# Mutations in a nanobody against hypoxanthine-guanine phosphoribosyltransferase

The target was hypoxanthine-guanine phosphoribosyltransferase from *Candidatus* Hepatoplasma crinochetorum.

Target sequence: MGTENNYLLKTIKTDQEINKAVSNLAKILNNRFNNEKVVFIIIMKGGLYLGLDLARKCKFDIAFDFIYSNSYYLNKKLNKPKITYKKTIDLKNENIIIIDDLIDSGETIFKIIKILKKQKPLSISVIALYNKRRNNEFLKDIKKYICFSEIPPGFLLGYGLDYDEKYRNLNYLGIIKSNNIKE

Starting nanobody, numbered sequentially along its chain: QVQLQESGGGLVQAGGSLRLSCAASGGTLGDYIMAWFRQAPGKAREFAAGITATGSSIDYEDSVKGRFTISRDNAKNTMYLQMNSLKPEDTAVYYCAAQDASQPYSFDDEEFYTYWGKGTQVTVSS

Computed backbone of the complex, before any changes:
Amino acid sequence: MGTENNYLLKTIKTDQEINKAVSNLAKILNNRFNNEKVVFIIIMKGGLYLGLDLARKCKFDIAFDFIYSNSYYLNKKLNKPKITYKKTIDLKNENIIIIDDLIDSGETIFKIIKILKKQKPLSISVIALYNKRRNNEFLKDIKKYICFSEIPPGFLLGYGLDYDEKYRNLNYLGIIKSNNIKE
Amino acid sequence: QVQLQESGGGLVQAGGSLRLSCAASGGTLGDYIMAWFRQAPGKAREFAAGITATGSSIDYEDSVKGRFTISRDNAKNTMYLQMNSLKPEDTAVYYCAAQDASQPYSFDDEEFYTYWGKGTQVTVSS
Repeated sequence: MGTENNYLLKTIKTDQEINKAVSNLAKILNNRFNNEKVVFIIIMKGGLYLGLDLARKCKFDIAFDFIYSNSYYLNKKLNKPKITYKKTIDLKNENIIIIDDLIDSGETIFKIIKILKKQKPLSISVIALYNKRRNNEFLKDIKKYICFSEIPPGFLLGYGLDYDEKYRNLNYLGIIKSNNIKE
Repeated sequence: QVQLQESGGGLVQAGGSLRLSCAASGGTLGDYIMAWFRQAPGKAREFAAGITATGSSIDYEDSVKGRFTISRDNAKNTMYLQMNSLKPEDTAVYYCAAQDASQPYSFDDEEFYTYWGKGTQVTVSS
């Protein structure tokens, strides 16, 4: 049996549920940014699906730029995320929305916000599928829009989220409930 | 339709405490993201505190953080705001607000919330 159709994967948000959440969020953004230009900063690779699907439902002008954020985990003691940002759009006086898949501690997004603030944008907001942490100390002064308020605990994948670079292209959000998630 | 009713407001001296309650009828609060907003005389209404339906996420406006505690008791269909170390600047009408937890949310966005109480006055004297 394949891993994507196996006992290892349970659907928690269907394609239809995600589409409804993204559509409702776009409606909120359309009201906020009526007749304005916004720059979407997509955090690669997890934010890709949310960022593009959201942009296609917005009715204001959107430009894109991209930031890669890599953290070393498992079998490595590298604790500092590497942020790669090759600016293609001037952000001065622009409204910026940073789009990521999940907010964990918010520390990586906070570092990205500090980098972007050097360009003196008009505003910075954050959008994510889910906020995993009750504590928002790193993002306490940042307007946040979150697609889903309640997700069961577990390892999330699909809709941009991966397990070992697999499952990103699933159109739904799933959870792995295996005893040991080892390859 | 859920209907919200605030209580617990009143007059208190600076440094004192109050506990606000927001009781719901016509719906189950456990299905809602909730918040407290406040409006001082002559000012726009502003976010004070927010909580998700299960309490999985909580947020506070900076000026109240560490002094105010939002909580909920879904079995009693009620949300609370414990306000300690009150200052004259906390004088305002306090509103509870709610939105369906299945919606995307932004705690401090007034336009996110569909259901509002009528408010309760809190006055903090020096």

Every structure and effect reported here came from a prediction model, and none was measured.

## Aspartate in place of Thr54, serine in place of Gly55, arginine in place of Ser106

In the binder's CDR2, Thr54 hydrogen-bonded to target Glu150, and the Gly55 backbone to target Arg134. Ser106 in CDR3 bonded to the backbone of target Lys144 and lay against Tyr145. Probably, this candidate bound far less tightly than the starting design, as modelled. No reliable pose emerged. Charge repulsion may have contributed, with aspartate near Glu150 and arginine near Lys144.

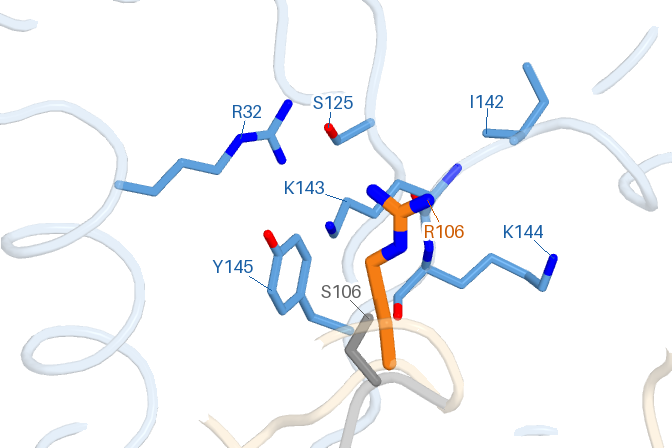
Arginine in place of Ser106, laid onto the earlier pose near target Lys143, Lys144 and Tyr145, with the old side chain gray, the new one orange and target residues blue. Here and below, any dashes link polar atoms that lie close in one sampled model; the discussion ignores those that don't recur across predictions.

## Serine in place of Thr52

Thr52 in CDR2 rested against target Ser149. The model suggested that this mutation left affinity far lower than before. The complex could not be placed with confidence. The lost methyl group may have supported the contact or the loop's shape, although so small a contact hardly explains the effect.

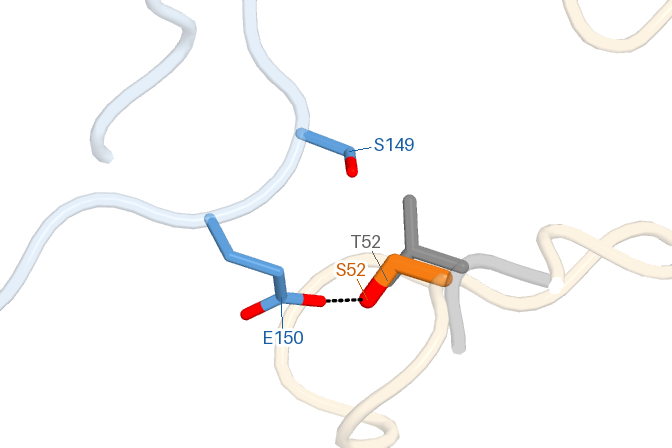
Serine in place of Thr52, with target Ser149 and Glu150.

## Arginine in place of Pro104, asparagine in place of Ser106

Pro104 in CDR3 nestled against target Cys147 and the helix residues Ala21, Asn24 and Leu25, while Ser106 held the target strand at Lys144. Computed scoring placed the candidate far below the running best, still the starting design. It had no dependable pose. Arginine plausibly fitted proline's compact, largely nonpolar site poorly, but either mutation could have been responsible.

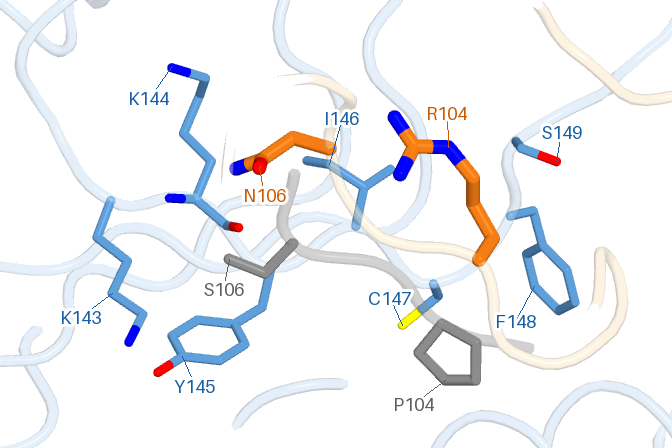
Arginine in place of Pro104 and asparagine in place of Ser106, with target Lys143 through Ser149.

## Lysine in place of Ser57

Ser57 in CDR2 only grazed target Asn131, Arg133 and Arg134. The predicted effect was that binding got stronger, and this candidate became the running best. Lys57 hydrogen-bonded to target Tyr130 and the Asn131 backbone, and lay along Tyr130, Arg133 and Arg134. Its reach apparently outweighed the loss of contacts from binder Ile33 and Ser56 to target Ser149.

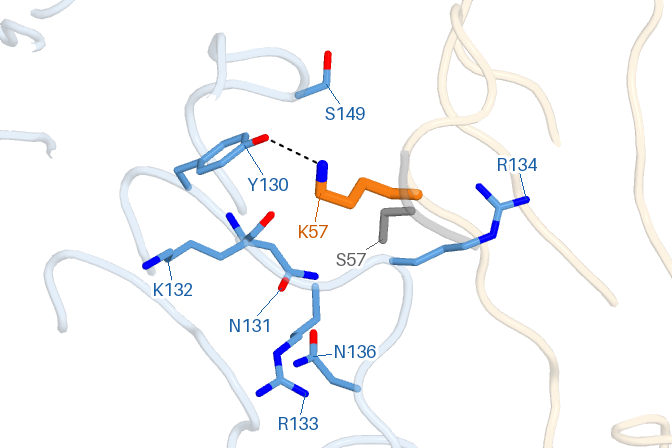
Lysine in place of Ser57, with target Tyr130 through Arg134.

## Tyrosine in place of Ser56, aspartate in place of Ser106

Binder Ser56 hydrogen-bonded to target Glu150, and Ser106 to the target's Lys144 backbone. In the prediction, the pair disfavored complex formation. Tyr56 met target Pro153 and Asp106 formed a salt bridge with Lys144, but the pose shifted. Binder Gly55 and Lys57 lost their bonds to target Arg134 and Tyr130, perhaps costing more than the new contacts supplied.

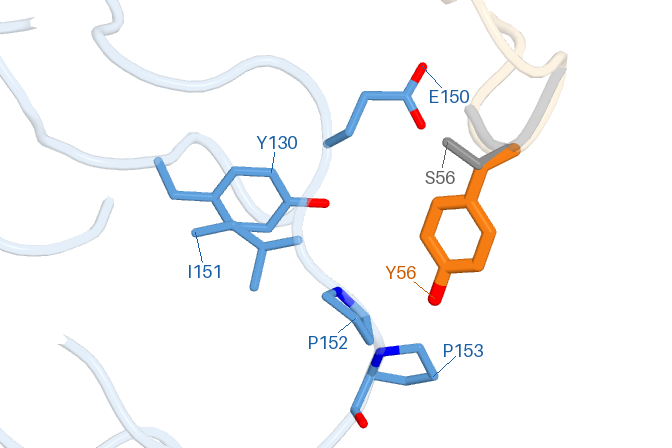
Tyrosine in place of Ser56 near target Glu150 and Pro153, with the old binder laid onto the new pose.

## Phenylalanine in place of Ile58, leucine in place of Phe112

Ile58 in CDR2 lay against target Arg134 and shared a backbone hydrogen bond with it. Phe112 in CDR3 had no consistent target contact. Probably, this candidate bound far more tightly, as modelled, and it became the running best, retaining Lys57. Phe58 kept the backbone bond and extended to target Asn135, while Leu112 settled against target Ile28 and Tyr145. Added packing in both loops may explain the gain, though neither mutation was tested alone.

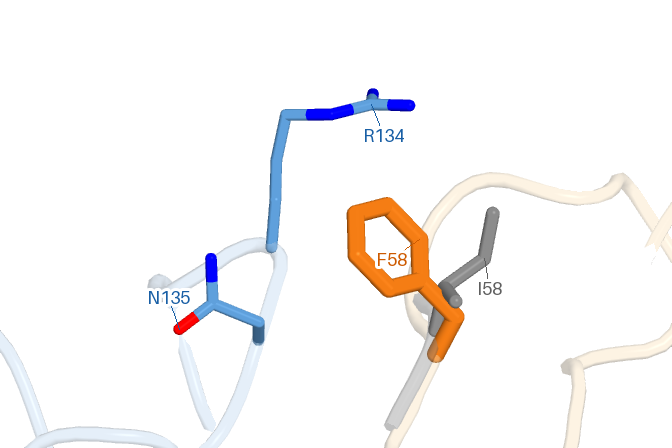
Phenylalanine in place of Ile58, with target Arg134 and Asn135.

## Glycine in place of Ala53

Ala53 in CDR2 made only marginal contact with target Glu150. The model suggested that glycine left affinity about where it was, and the mutation was not kept. Gly53 was equally peripheral, so the methyl group seemed to contribute little.

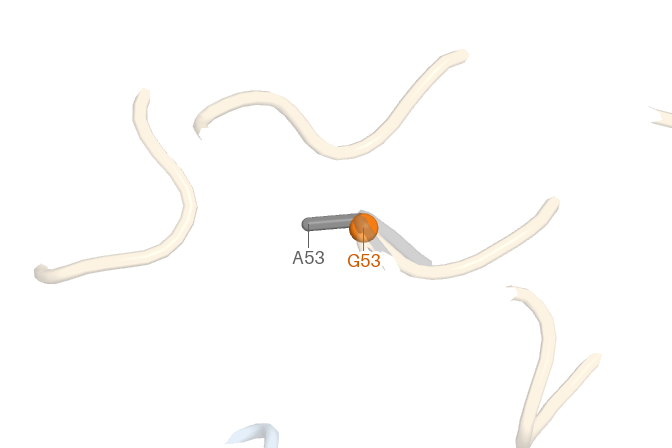
Glycine in place of Ala53, with no target residue close enough to be drawn.

## Methionine in place of Phe58, glycine in place of Pro104, histidine in place of Asp108

Binder Phe58 covered target Arg134 and Asn135, Pro104 sat between the target helix and Cys147, and Asp108 in CDR3 brushed target Lys143. Computed scoring placed the candidate far below the running best. No credible pose was found. Removing two packing rings and an acid near a lysine could each have contributed.

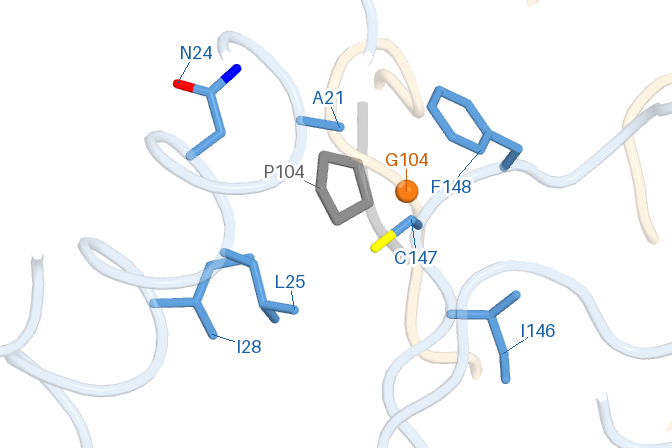
Glycine in place of Pro104, laid onto the earlier pose near target Ala21, Asn24, Leu25 and Cys147.

## Tryptophan in place of Tyr105

Tyr105 in CDR3 paired its backbone with target Ile146 and lay against Ile146 and Ser149. The predicted effect was that binding got weaker. Trp105 kept these contacts and added a hydrogen bond to the target's Phe148 backbone, but binder Pro104 lost contact with target Cys147. The larger ring may have disturbed its neighbor's fit.

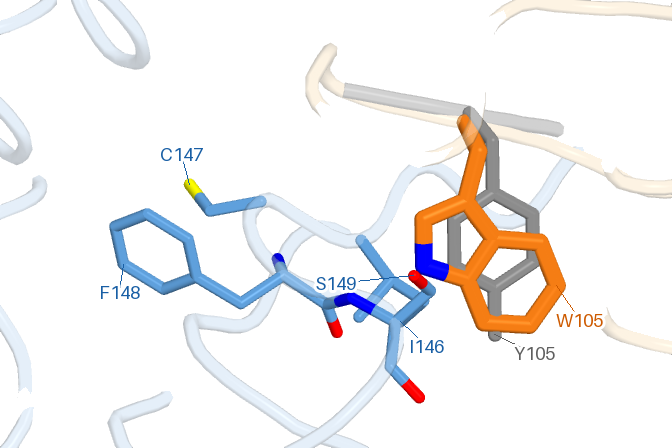
Tryptophan in place of Tyr105, with target Ile146 through Ser149.

## Isoleucine in place of Phe58, glycine in place of Pro104

Binder Phe58 contacted target Arg134 and Asn135, and Pro104 contacted the target helix and Cys147. In the prediction, these mutations disfavored complex formation. The restored Ile58 no longer reached Asn135, and Gly104 traded proline's packing for a backbone bond to Cys147. Binder Ala101 and Gln103 also lost their bonds to target Ser149 and Asn24, consistent with a looser CDR3.

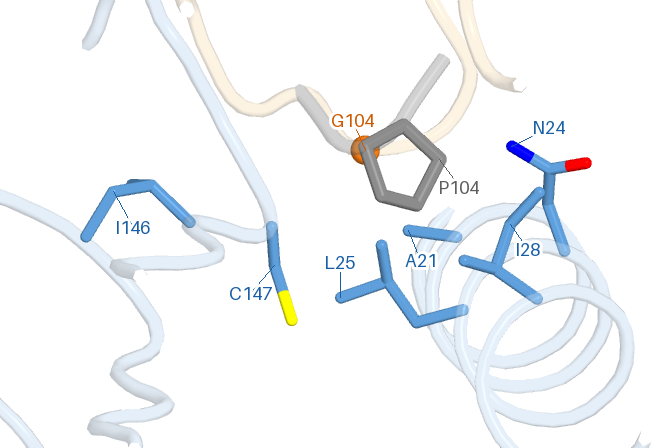
Glycine in place of Pro104, with target Ala21, Asn24, Leu25 and Cys147.

## Asparagine in place of Asp59, arginine in place of Ser106

Asp59 in CDR2 hydrogen-bonded to target Asn136, while Ser106 contacted target Lys144 and Tyr145. Probably, the candidate bound far less tightly, as modelled. Its pose was unresolved. Both candidates with Arg106 had now fared this way, suggesting that a long side chain fitted poorly there, although other mutations accompanied it each time.

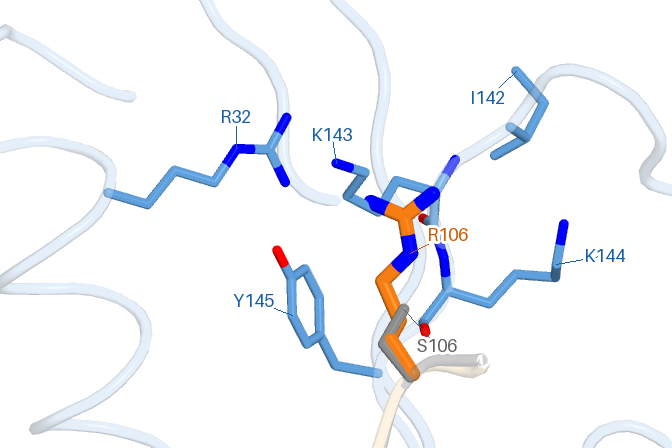
Arginine in place of Ser106, laid onto the earlier pose near target Arg32, Lys143, Lys144 and Tyr145.

## Leucine in place of Asp59, leucine in place of Gln103, glutamate in place of Asp108

Binder Asp59 and Gln103 hydrogen-bonded to target Asn136 and Asn24, respectively, and Asp108 scarcely reached target Lys143. The model suggested that the combination left affinity higher than before, and all three mutations joined the running best. Leu59 rested on target Asn136 and Glu137, while Leu103 made little contact. Glu108 lay against Lys143 and formed a salt bridge with target Lys144. Lengthening one acid and removing another from beside Glu137 may both have helped.

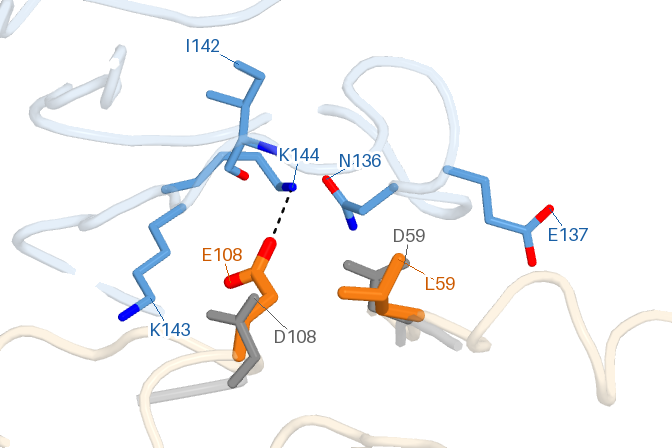
Leucine in place of Asp59 and glutamate in place of Asp108, with target Asn136, Glu137, Lys143 and Lys144.

## Lysine in place of Pro104

Binder Pro104 still occupied the site formed by target Ala21, Asn24, Leu25 and Cys147. Computed scoring placed this candidate far below the running best, without a trustworthy pose. This single mutation isolated the position's importance. Together with the arginine and glycine candidates, it suggested that proline supplied both compact packing and a rigid backbone.

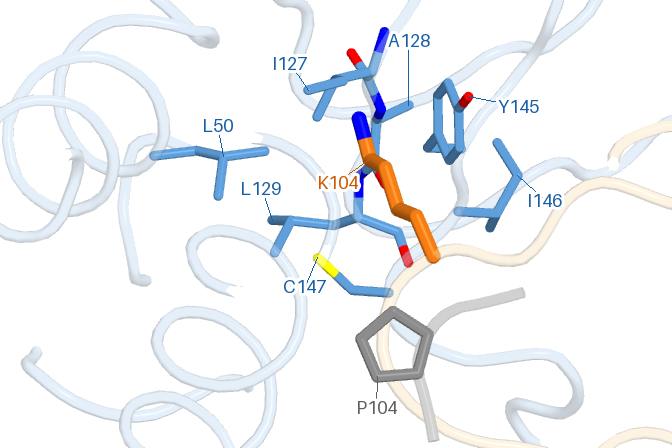
Lysine in place of Pro104, laid onto the earlier pose near target Leu50, Ile127, Tyr145 and Cys147.

## Valine in place of Ala101, isoleucine in place of Leu103

In CDR3, the Ala101 backbone hydrogen-bonded to target Ser149, and Leu103 skimmed target Asn24 and Cys147. The predicted effect was that binding got much weaker. Val101 lost the bond and Ile103 remained peripheral. Binder Phe58 and Leu59 also lost contacts with target Asn136. Two side chains branching next to the backbone may have distorted CDR3 and unsettled the wider interface.

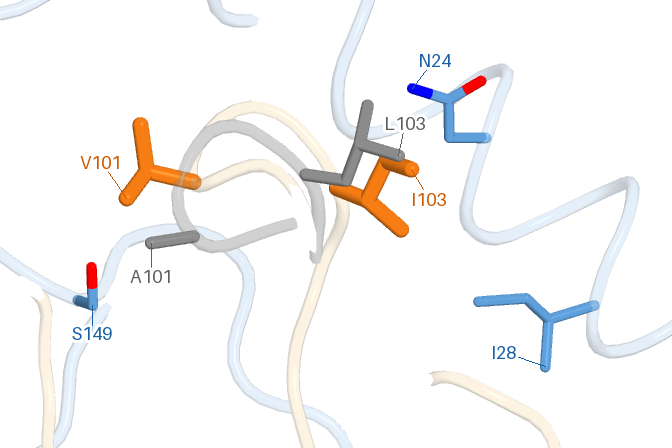
Valine in place of Ala101 and isoleucine in place of Leu103, with target Asn24, Ile28 and Ser149.

## Glutamine in place of Asp109

Asp109 in CDR3 hydrogen-bonded to and lay against target Tyr145. In the prediction, glutamine disfavored complex formation. Gln109 kept both contacts and reached target Lys143, but binder Ser106 and Glu108 lost their packing against Tyr145 and Lys143. The shorter, negatively charged aspartate probably suited this lysine-rich stretch better.

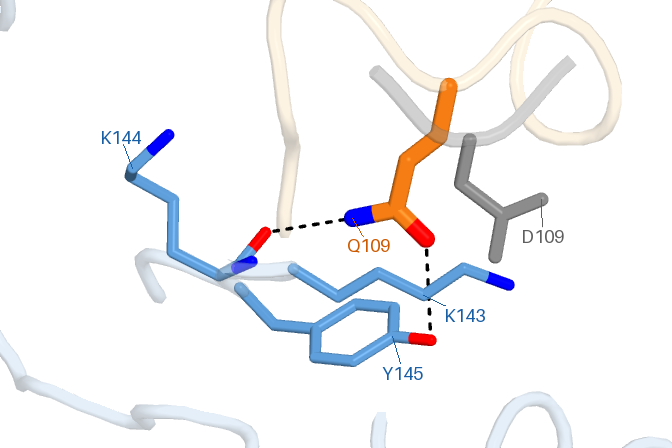
Glutamine in place of Asp109, with target Lys143, Lys144 and Tyr145.

## Isoleucine in place of Thr54

Binder Thr54 touched and hydrogen-bonded to target Glu150. Probably, this candidate bound about as tightly as the running best, as modelled, and it was not kept. Ile54 retained only the packing, while binder Lys57 gained a salt bridge with Glu150 that may have compensated.

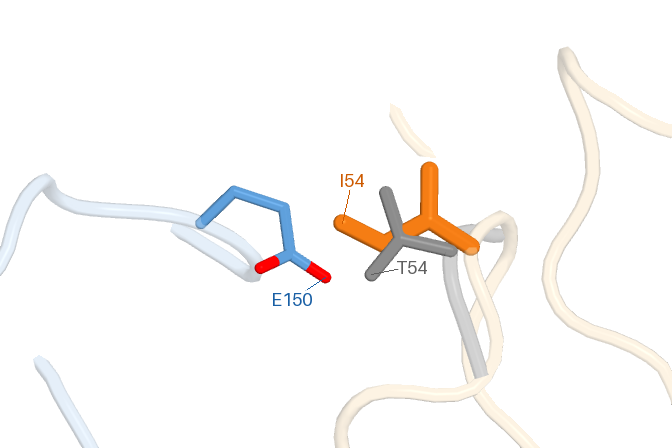
Isoleucine in place of Thr54, with target Glu150.

## Valine in place of Pro104, methionine in place of Tyr105

Binder Pro104 contacted the target helix and Cys147, and Tyr105 lay along target Ile146 and Ser149. The model suggested that the pair left affinity far lower than before. No convincing pose was obtained. Nonpolar character alone apparently could not substitute for the two rings, though their contributions were not separated.

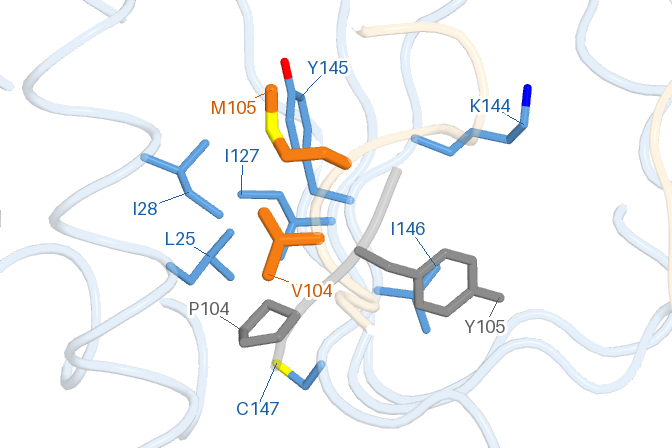
Valine in place of Pro104 and methionine in place of Tyr105, laid onto the earlier pose near target Leu25, Ile28, Ile146 and Cys147.

## The best design and what the predictions favored

The best design carried Lys57, Phe58, Leu59, Leu103, Glu108 and Leu112. It was predicted to bind far better than the starting nanobody, with a confidently modelled interface.

Final sequence: QVQLQESGGGLVQAGGSLRLSCAASGGTLGDYIMAWFRQAPGKAREFAAGITATGSKFLYEDSVKGRFTISRDNAKNTMYLQMNSLKPEDTAVYYCAAQDASLPYSFEDEELYTYWGKGTQVTVSS

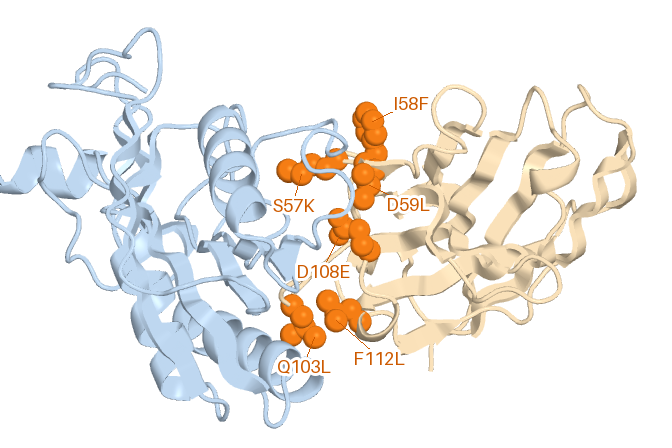
The final complex, with the target pale blue, the binder pale orange and side chains that differ from the start as orange spheres.

In CDR3, the predictions favored a rigid Pro104 against the target helix, with Tyr105 and a small, polar Ser106 bonding to the backbone of the target strand. Ala101 bonded to target Ser149. Acidic residues at binder positions 108 and 109 suited target Lys143 through Tyr145, and nonpolar Leu112 covered target Ile28 and Tyr145.

In CDR2, they favored a long lysine at 57 reaching target Tyr130, an aromatic ring at 58 over Arg134 and Asn135, and leucine at 59 beside Asn136 and Glu137. Support for the mutations at 58, 59, 103, 108 and 112 came only from combinations. Framework Asp62 and Lys65 added salt bridges to target Lys140 and Glu137, while binder positions 53 and 54 tolerated glycine and isoleucine, respectively.

The predictions argued against replacing Pro104, trimming Thr52 to serine, enlarging Tyr105 or exchanging Asp109 for glutamine. Less directly, they disfavored larger side chains at binder positions 56, 101 and 106. New contacts tended not to help when they came at the expense of established ones.